A nanobody against ribonuclease P protein component 4

The starting design is a nanobody modelled against ribonuclease P protein component 4 from the TACK group of archaea, with CDR2 and CDR3 making most of the contact. All structures and binding outcomes here are computed, and none has been measured.

Target sequence, possibly one domain of the protein: MMKQGSIKDIARQRVEILFAQAKSVAKANPKLTTQYISSARRIAMAAKIRLPLEFRRETCKECNALFMHGVNCRVRVKQKREPHVVVTCLNCGKQTRYMLKKKVQKAIEYQDNYKNEAPC

Starting nanobody: QVQLVESGGGLVQAGGSLRLSCAASERTDNFNRMGWFRQAPGKEREFVAAIALKYGKTDYADSVKGRFTISRDNNKNTISLQMNSLKPEDTAVYYCAALEKGNYYLSEEGYDHWGQGTQVTVSS

Predicted structure:
């Protein structure tokens, strides 16, 4: 039934629009930015779609901050059993771990980790 | 209206210690982050220390790392700054500041609420 697919496609468009709006006001109006991010999460939840990889990597799932590299988040690469990245939100302290996957012969490995993780 | 009130300032000799407290008129659950700033005469206000309140992550200016410790009381509306090995250069008015939920840290000037300050004077 194409109706279900159209609803999800509309929701994906709305999430992308809200994310773009959030980025456009991120420095000027942090409170409005977090509102756009929160709204995008609610739309994704209601439509049962996965948020885009960039959105998931660039926003805090706890406090809805937009990450600004070197300002309000810290990124550490950990080398234990498997390489992974720990992102710490400096606003609320939430730590999120991302595994770095080793792919069979990909020229763009680690160049776009968001693209090579599980599709939504 | 949120009010922040600092206490614990005073005069102390170099090498001494002081403990500052900041009481908030509302529960600290209403904030993402609280911190301490200071301003010496003729200088700009500068960051000292902050704590992200949900998970307890702390952050310090390089000039105070290892000497100052920020903490919070989970059952009270307070944060504290333990200041050890004080130097004359630490002399300043110390301000408490709070960042509301729904906001995020972008710069030191972006905090939503500020206290009136407490004087710390370190004599040599």
């Amino acid at each position: 039934m194409m109706k279900q697919g159209s609803i999800k496609d509309i929701a994906r468009q709305r999430v992308e629009i809200l994310f773009a709006q959030a980025k456009s006001v991120a420095k000027a109006n942090p409170k409005l930015t977090t509102q756009y991010i929160s709204s995008a999460r609610r739309i994704a939840m209601a439509a049962k779609i996965r948020l885009p990889l960039e959105f998931r990597r660039e926003t805090c799932k706890e406090c809805n901050a937009l990450f600004m590299h070197g300002v309000n988040c810290r990124v550490r690469v950990k080398q234990k059993r498997e390489p992974h990245v720990v992102v710490t939100c400096l606003n609320c302290g939430k730590q999120t771990r991302y595994m770095l996957k080793k792919k069979v012969q990909k020229a763009i490995e680690y160049q776009d980790n968001y693209k090579n993780e599980a599709p939504c | 209206q949120v009010q922040l009130v600092e206490s614990g300032g005073g005069l102390v000799q170099a090498g001494g210690s002081l403990r500052l407290s900041c009481a908030a008129s509302e529960r600290t659950d209403n904030f993402n982050r609280m911190g301490w700033f200071r301003q010496a005469p003729g200088k700009e206000r500068e960051f000292v220390a902050a704590i992200a309140l949900k998970y307890g992550k702390t952050d310090y200016a390089d000039s105070v790392k290892g000497r100052f410790t920020i903490s919070r009381d989970n059952n009270k509306n307070t944060i504290s700054l333990q200041m050890n090995s004080l130097k004359p250069e630490d002399t300043a008015v110390y301000y408490c500041a709070a960042l509301e939920k729904g906001n995020y840290y972008l710069s030191e000037e972006g905090y939503d609420h500020w206290g009136q300050g407490t004087q710390v004077t370190v004599s040599s």

Residues are numbered sequentially along each chain, without an antibody numbering scheme. In CDR3, the binder's Tyr104 lies among the target's Pro30, Thr33, Thr34, Ala65 and Leu66, while Tyr105 hydrogen bonds through its backbone to target Asn72 and Asn91. Binder Glu100 and Asp112 form salt bridges with target Lys31. In CDR2, Lys54 and Tyr55 meet target Glu62, and in CDR1, Arg33 reaches the backbone of target Leu90. Each design below is made from, and compared with, the best one so far, called the parent sequence.

The first design, Y55L/N103M, is predicted to bind much more weakly. In the parent sequence, binder Tyr55 hydrogen bonds to target Glu62 and rests against Gly93 and Lys94, while binder Asn103 touches target Lys31. Leucine cannot make that hydrogen bond, but the design has no reliable placement on the target, and the two changes cannot be judged separately.

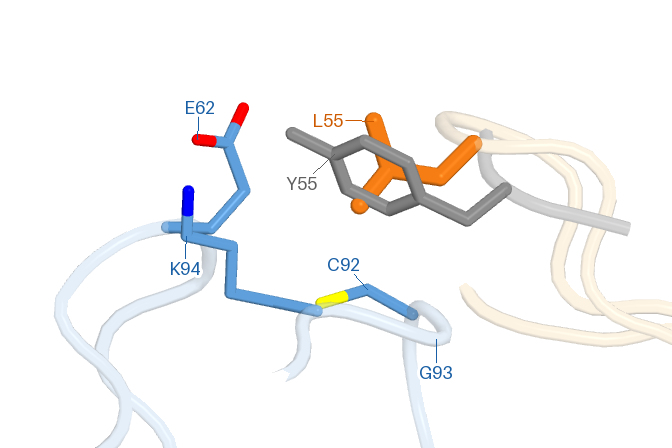
Y55L beside target Glu62, Cys92, Gly93 and Lys94, with the old side chain gray, the new one orange and the target's residues blue. Here and below, any dashes link polar atoms that lie close in one sampled model; only those that persist from model to model count as bonds in the text.

R33L/L106Y is also predicted to bind far more weakly. It removes the arginine that hydrogen bonds to the backbone of target Leu90, and enlarges the leucine that sits against target Lys27 and Met68. A lost bond or crowding could each be responsible, but no dependable model of the complex emerges to distinguish them.

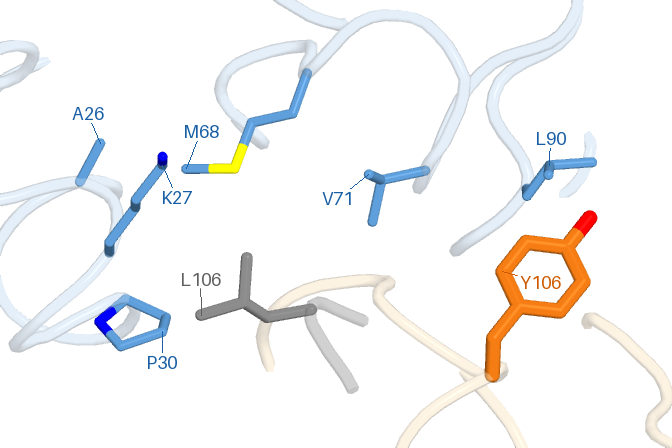
L106Y laid onto the earlier design's pose, near target Lys27, Pro30 and Met68.

With Y55M alone, the prediction is weaker binding. Methionine still lies along target Gly93 and Lys94 and now touches Cys92, but it loses all contact with Glu62. This suggests that the tyrosine does more than fill space: its hydroxyl supplies a hydrogen bond to a carboxylate, which methionine cannot replace.

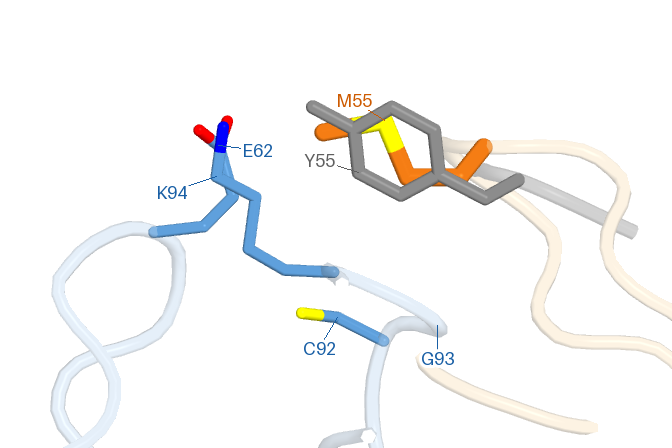
Y55M with target Glu62, Cys92, Gly93 and Lys94.

The design R33Y/K57E is predicted to bind much more weakly. Binder Lys57 touches target Thr88 and sits close to the like charge of Arg74, so a glutamate there looks reasonable on electrostatic grounds. However, Arg33 and its hold on the target's Leu90 backbone go at the same time. The design finds no convincing position, leaving the charge reversal itself unresolved.

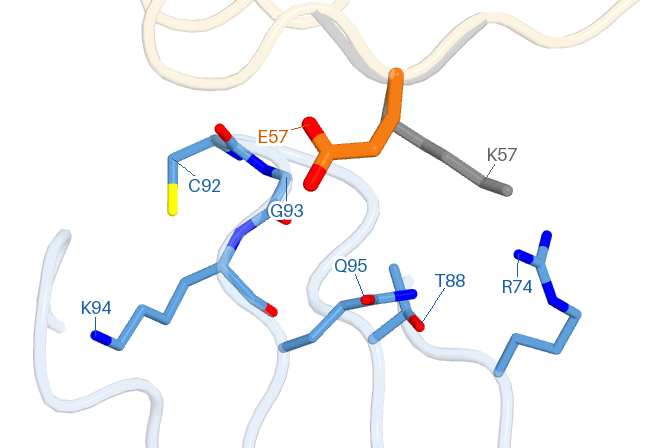
K57E laid onto the earlier design's pose, near target Arg74, Thr88 and Gly93.

Y105F is predicted to bind much more tightly, and becomes the parent sequence. The backbone hydrogen bonds to target Asn72 and Asn91 remain, while the ring, now without its hydroxyl, trades contact with Val71 for Leu90 and Asn91. Elsewhere, binder Asn32 meets target Cys92, Leu99 meets Asn91, and Tyr104 gains a hydrogen bond to Thr33, although Asp112 loses its salt bridge to Lys31. The hydroxyl had no recorded hydrogen-bond partner on the target, so removing it plausibly lets the loop settle better.

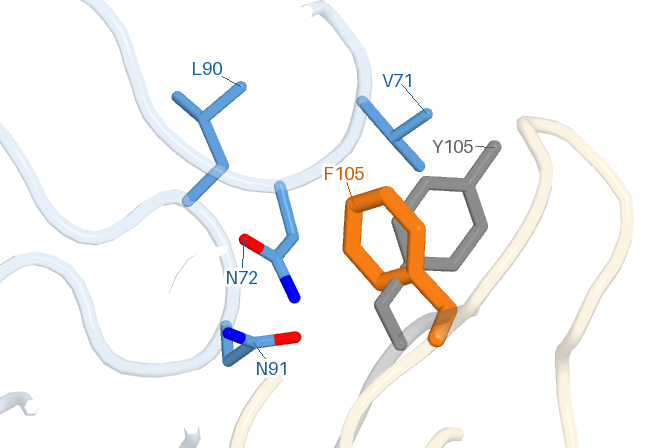
Y105F among target Val71, Asn72, Leu90 and Asn91.

For N32D, binding is predicted to be weaker. Binder Asn32 touches target Asn91 and Cys92, whereas aspartate keeps only Cys92; added contact between binder Glu100 and target Lys31 does not compensate. The two side chains are nearly the same shape, so the likely cost is placing a charge against neutral neighbours.

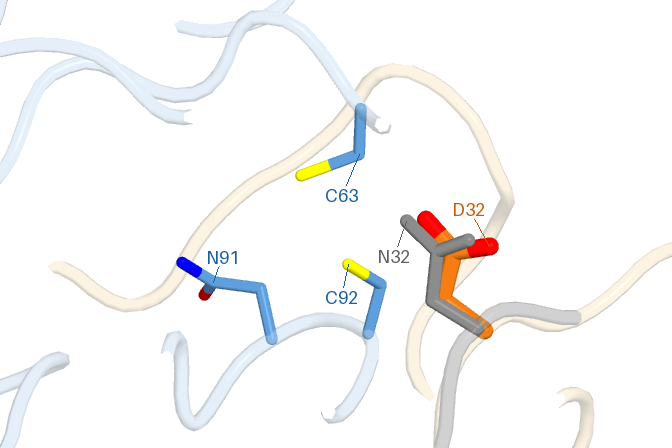
N32D next to target Cys63, Asn91 and Cys92.

A design carrying L106F is predicted to bind far more weakly. In the parent sequence, the leucine lies against target Lys27 and Pro30; phenylalanine touches Pro30 and Met68 instead. Binder Asn32 and Asn103 lose their contacts with target Cys92 and Lys31, and Tyr104 loses its bond to Thr33. Such scattered losses suggest that the larger ring shifts the surrounding loops.

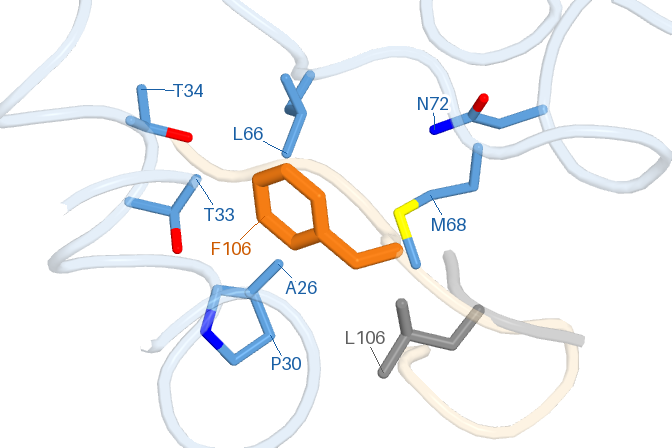
L106F with target Ala26, Pro30 and Met68.

N103D gives a prediction of much weaker binding. Binder Asn103 rests against target Lys31, so an acid might seem a natural partner, yet the design cannot be placed with any certainty. The contacts do not explain this, though Lys31 already pairs with binder Glu100, and another negative charge nearby may be unwelcome.

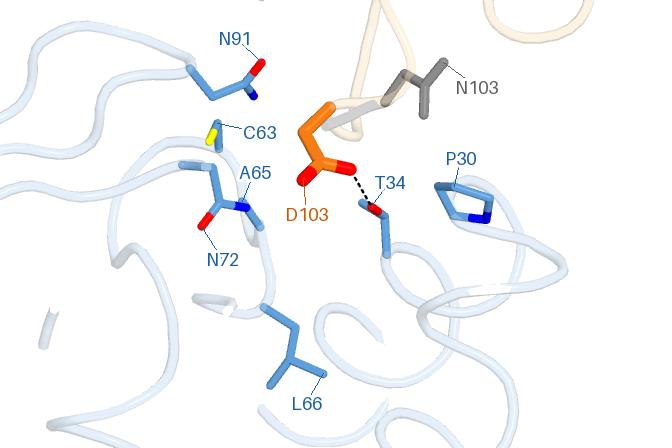
N103D in the region of target Pro30, Thr34, Ala65 and Asn91.

The pair N32G/L99Y is predicted to bind much more weakly. Both binder positions touch target Asn91 in the parent sequence, and Asn32 also touches Cys92. Glycine removes a side chain from this patch while tyrosine adds a bulky one. Without a trustworthy model of the complex, neither change can be singled out.

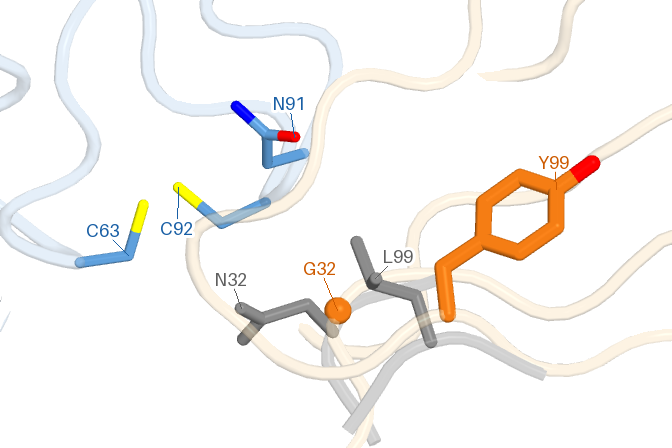
N32G/L99Y laid onto the earlier design's pose, beside target Cys63, Asn91 and Cys92.

K57N/F105L is predicted to bind more tightly, and both changes pass into the parent sequence. Binder Lys57 was close to the positive charges of target Arg74 and Arg76; the neutral asparagine instead nestles against Gly93 and hydrogen bonds to its backbone. Leu105 gives up the ring's packing against target Asn72, Leu90 and Asn91 but keeps the backbone hydrogen bonds. Exchanging repulsion for a hydrogen bond is an appealing explanation, although neither change is tested alone.

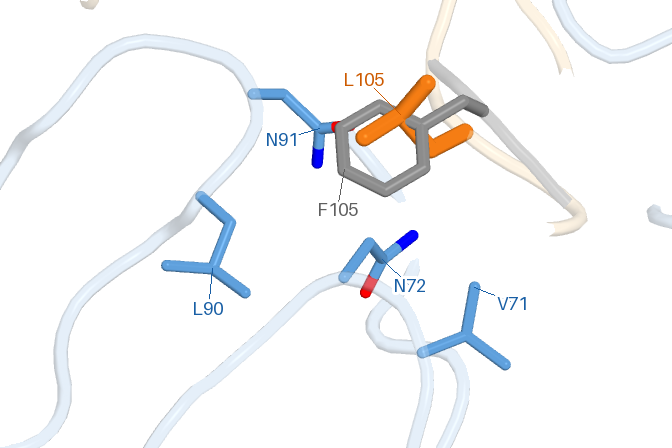
F105L with target Val71, Asn72, Leu90 and Asn91.

With L105K, the design is predicted to bind far more weakly. The backbone hydrogen bonds to target Asn72 and Asn91 disappear, and the lysine instead touches Pro30 and bonds to the backbone of Lys27. Binder Tyr55 and Leu106 find new contacts, but Asn32, Arg33 and Leu99 lose their packing along target Leu90 to Cys92. A charged side chain here seems to pull the loop out of place, so even backbone bonds can depend on side-chain choice.

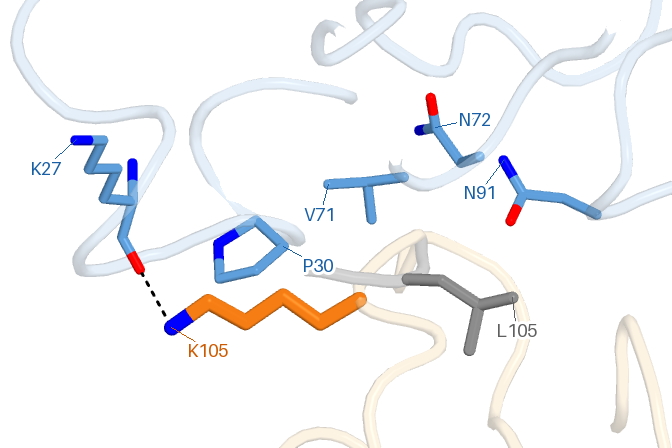
L105K with target Lys27, Pro30, Asn72 and Asn91.

Much weaker binding is predicted for E100Y/Y104I. Tyr100 makes no lasting contact in place of the salt bridge to target Lys31. Ile104 still touches target Pro30, Ala65 and Asn91, but loses the tyrosine's hydrogen bonds to Ala26 and Thr33 and its packing against Thr34, Leu66 and Met68. Binder Gly102 and Asn103 also let go of the target, and binder Lys65 comes near the like charge of target Arg76. Either change could contribute.

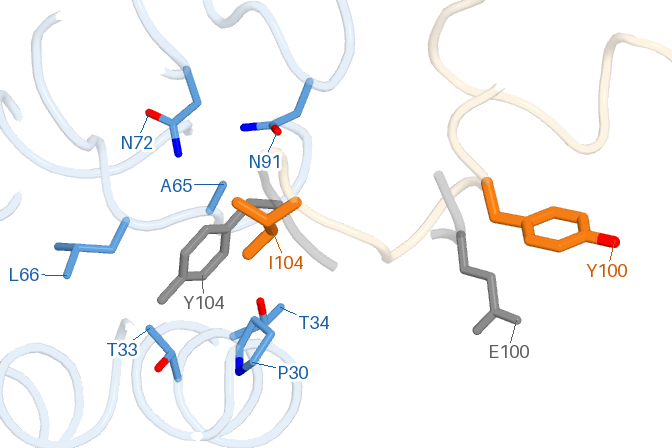
Y104I/E100Y with target Pro30, Thr33, Thr34, Ala65, Leu66 and Asn91.

E100D is predicted to bind about as tightly as the parent sequence, which keeps its glutamate. The shorter aspartate still forms the salt bridge with target Lys31, probably because a flexible lysine can adjust to either length of acid.

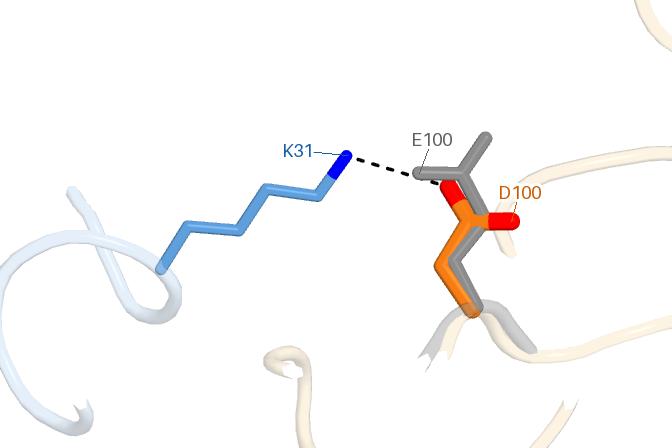
E100D and target Lys31.

On its own, Y104T is predicted to bind much more weakly. Threonine retains only target Ala65 and Asn91 from the tyrosine's broad footprint, and its hydroxyl reproduces neither hydrogen bond. Binder Leu105 and Leu106 pick up other contacts, while Asn32 and Arg33 lose packing and binder Asp59 loses a salt bridge with target Arg74. The site apparently needs the length and bulk of the ring to fill it and carry a hydroxyl to Ala26 and Thr33.

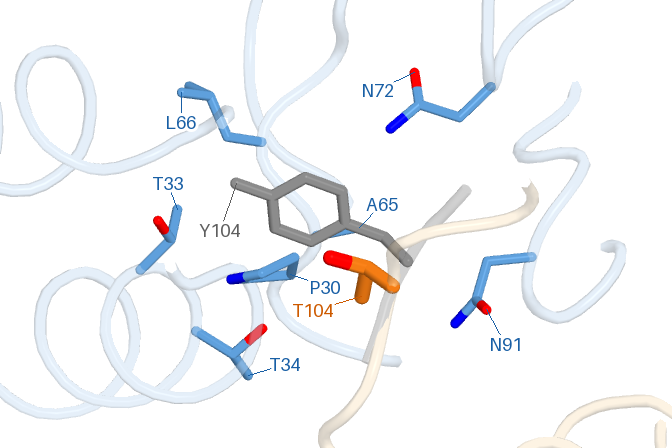
Y104T among target Pro30, Thr33, Thr34, Ala65, Leu66 and Asn91.

The changes N57S/L105D are predicted to make the design bind far more weakly, and its position on the target is uncertain. Serine may be too short to keep Asn57's bond to target Gly93. Aspartate puts a charge at the position that bonds to target Asn72 and Asn91, where lysine also fared poorly. The pairing leaves their separate effects unknown.

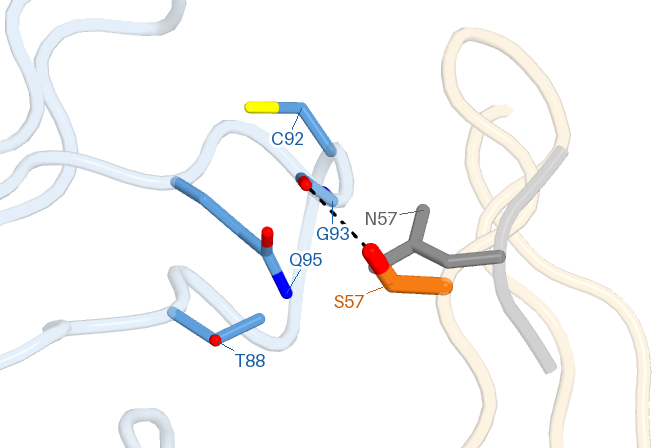
N57S near target Thr88, Cys92, Gly93 and Gln95.

N103W is predicted to bind much more weakly. Tryptophan keeps the asparagine's contact with target Lys31 and adds Pro30, but binder Glu100 loses its salt bridge to Lys31. The large ring may disturb that pairing, and the extra surface contact appears to be a poor exchange.

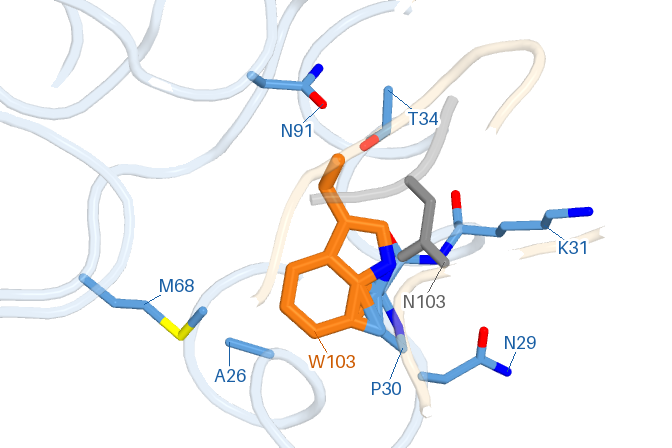
N103W with target Asn29, Pro30, Lys31 and Thr34.

For G102F, the prediction is far weaker binding. Binder Gly102 hydrogen bonds through its backbone to target Thr34. Phenylalanine loses that bond and leans on Lys31, while binder Asn32 parts from target Cys92. There may be little room for a side chain here, or the loop may need a backbone shape that glycine adopts most easily.

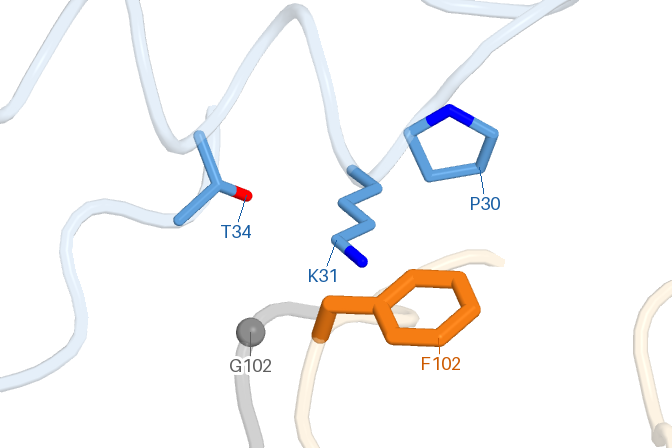
G102F beside target Pro30, Lys31 and Thr34.

G102N is likewise predicted to bind much more weakly. Asparagine preserves the backbone bond to target Thr34 and touches both Thr34 and Lys31, so loss of that bond cannot explain both results at this position. Binder Tyr55, Leu105 and Leu106 gain contacts, but Asn32, Arg33 and Leu99 lose packing along target Leu90 to Cys92. Either added side chain seems to alter how the nanobody sits.

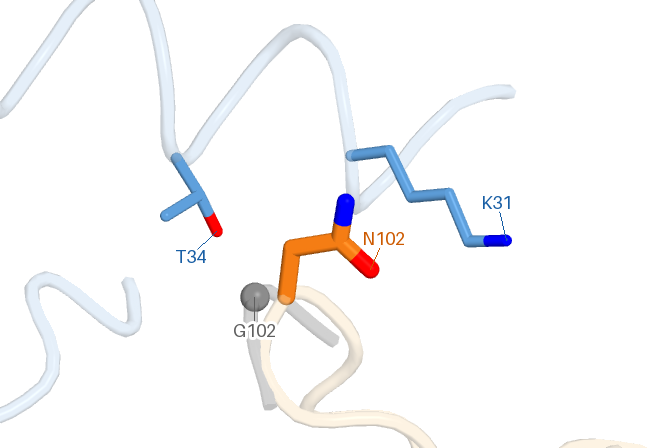
G102N beside target Lys31 and Thr34.

The best design overall is the one reached through Y105F and then K57N/F105L, differing from the start by K57N/Y105L. It is predicted to bind much more tightly than the starting nanobody, and its interface is modelled with confidence.

Its sequence is: QVQLVESGGGLVQAGGSLRLSCAASERTDNFNRMGWFRQAPGKEREFVAAIALKYGNTDYADSVKGRFTISRDNNKNTISLQMNSLKPEDTAVYYCAALEKGNYLLSEEGYDHWGQGTQVTVSS

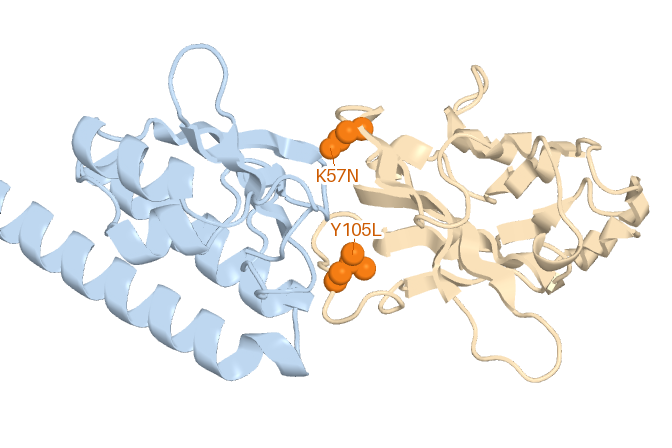
The whole final complex, with the target pale blue, the binder pale orange and the side chains that differ from the start as orange spheres.

The predictions favor a binder built around CDR3. They call for tyrosine at 104, filling the site around target Pro30, Thr34, Ala65 and Leu66 and bonding to Ala26 and Thr33. Position 105 does best with phenylalanine or leucine, its backbone held to target Asn72 and Asn91. Around these, the preferred residues are glycine at 102, asparagine at 103, leucine at 106, and either acid at 100 to pair with target Lys31.

Beyond CDR3, the predictions favor Tyr55 facing target Glu62 and a neutral Asn32 against target Cys92. The best design also has Lys54 paired with target Glu62, Asp59 with Arg74, and Asn57 and Arg33 bonded to the backbones of Gly93 and Leu90, though none of these is tested alone. The changes to avoid, by these predictions, are a smaller residue at 104, a charge at 105, an acid at 32 or 103, and added bulk at 102, 103 or 106, where a new local contact tends to come at the expense of others across the interface.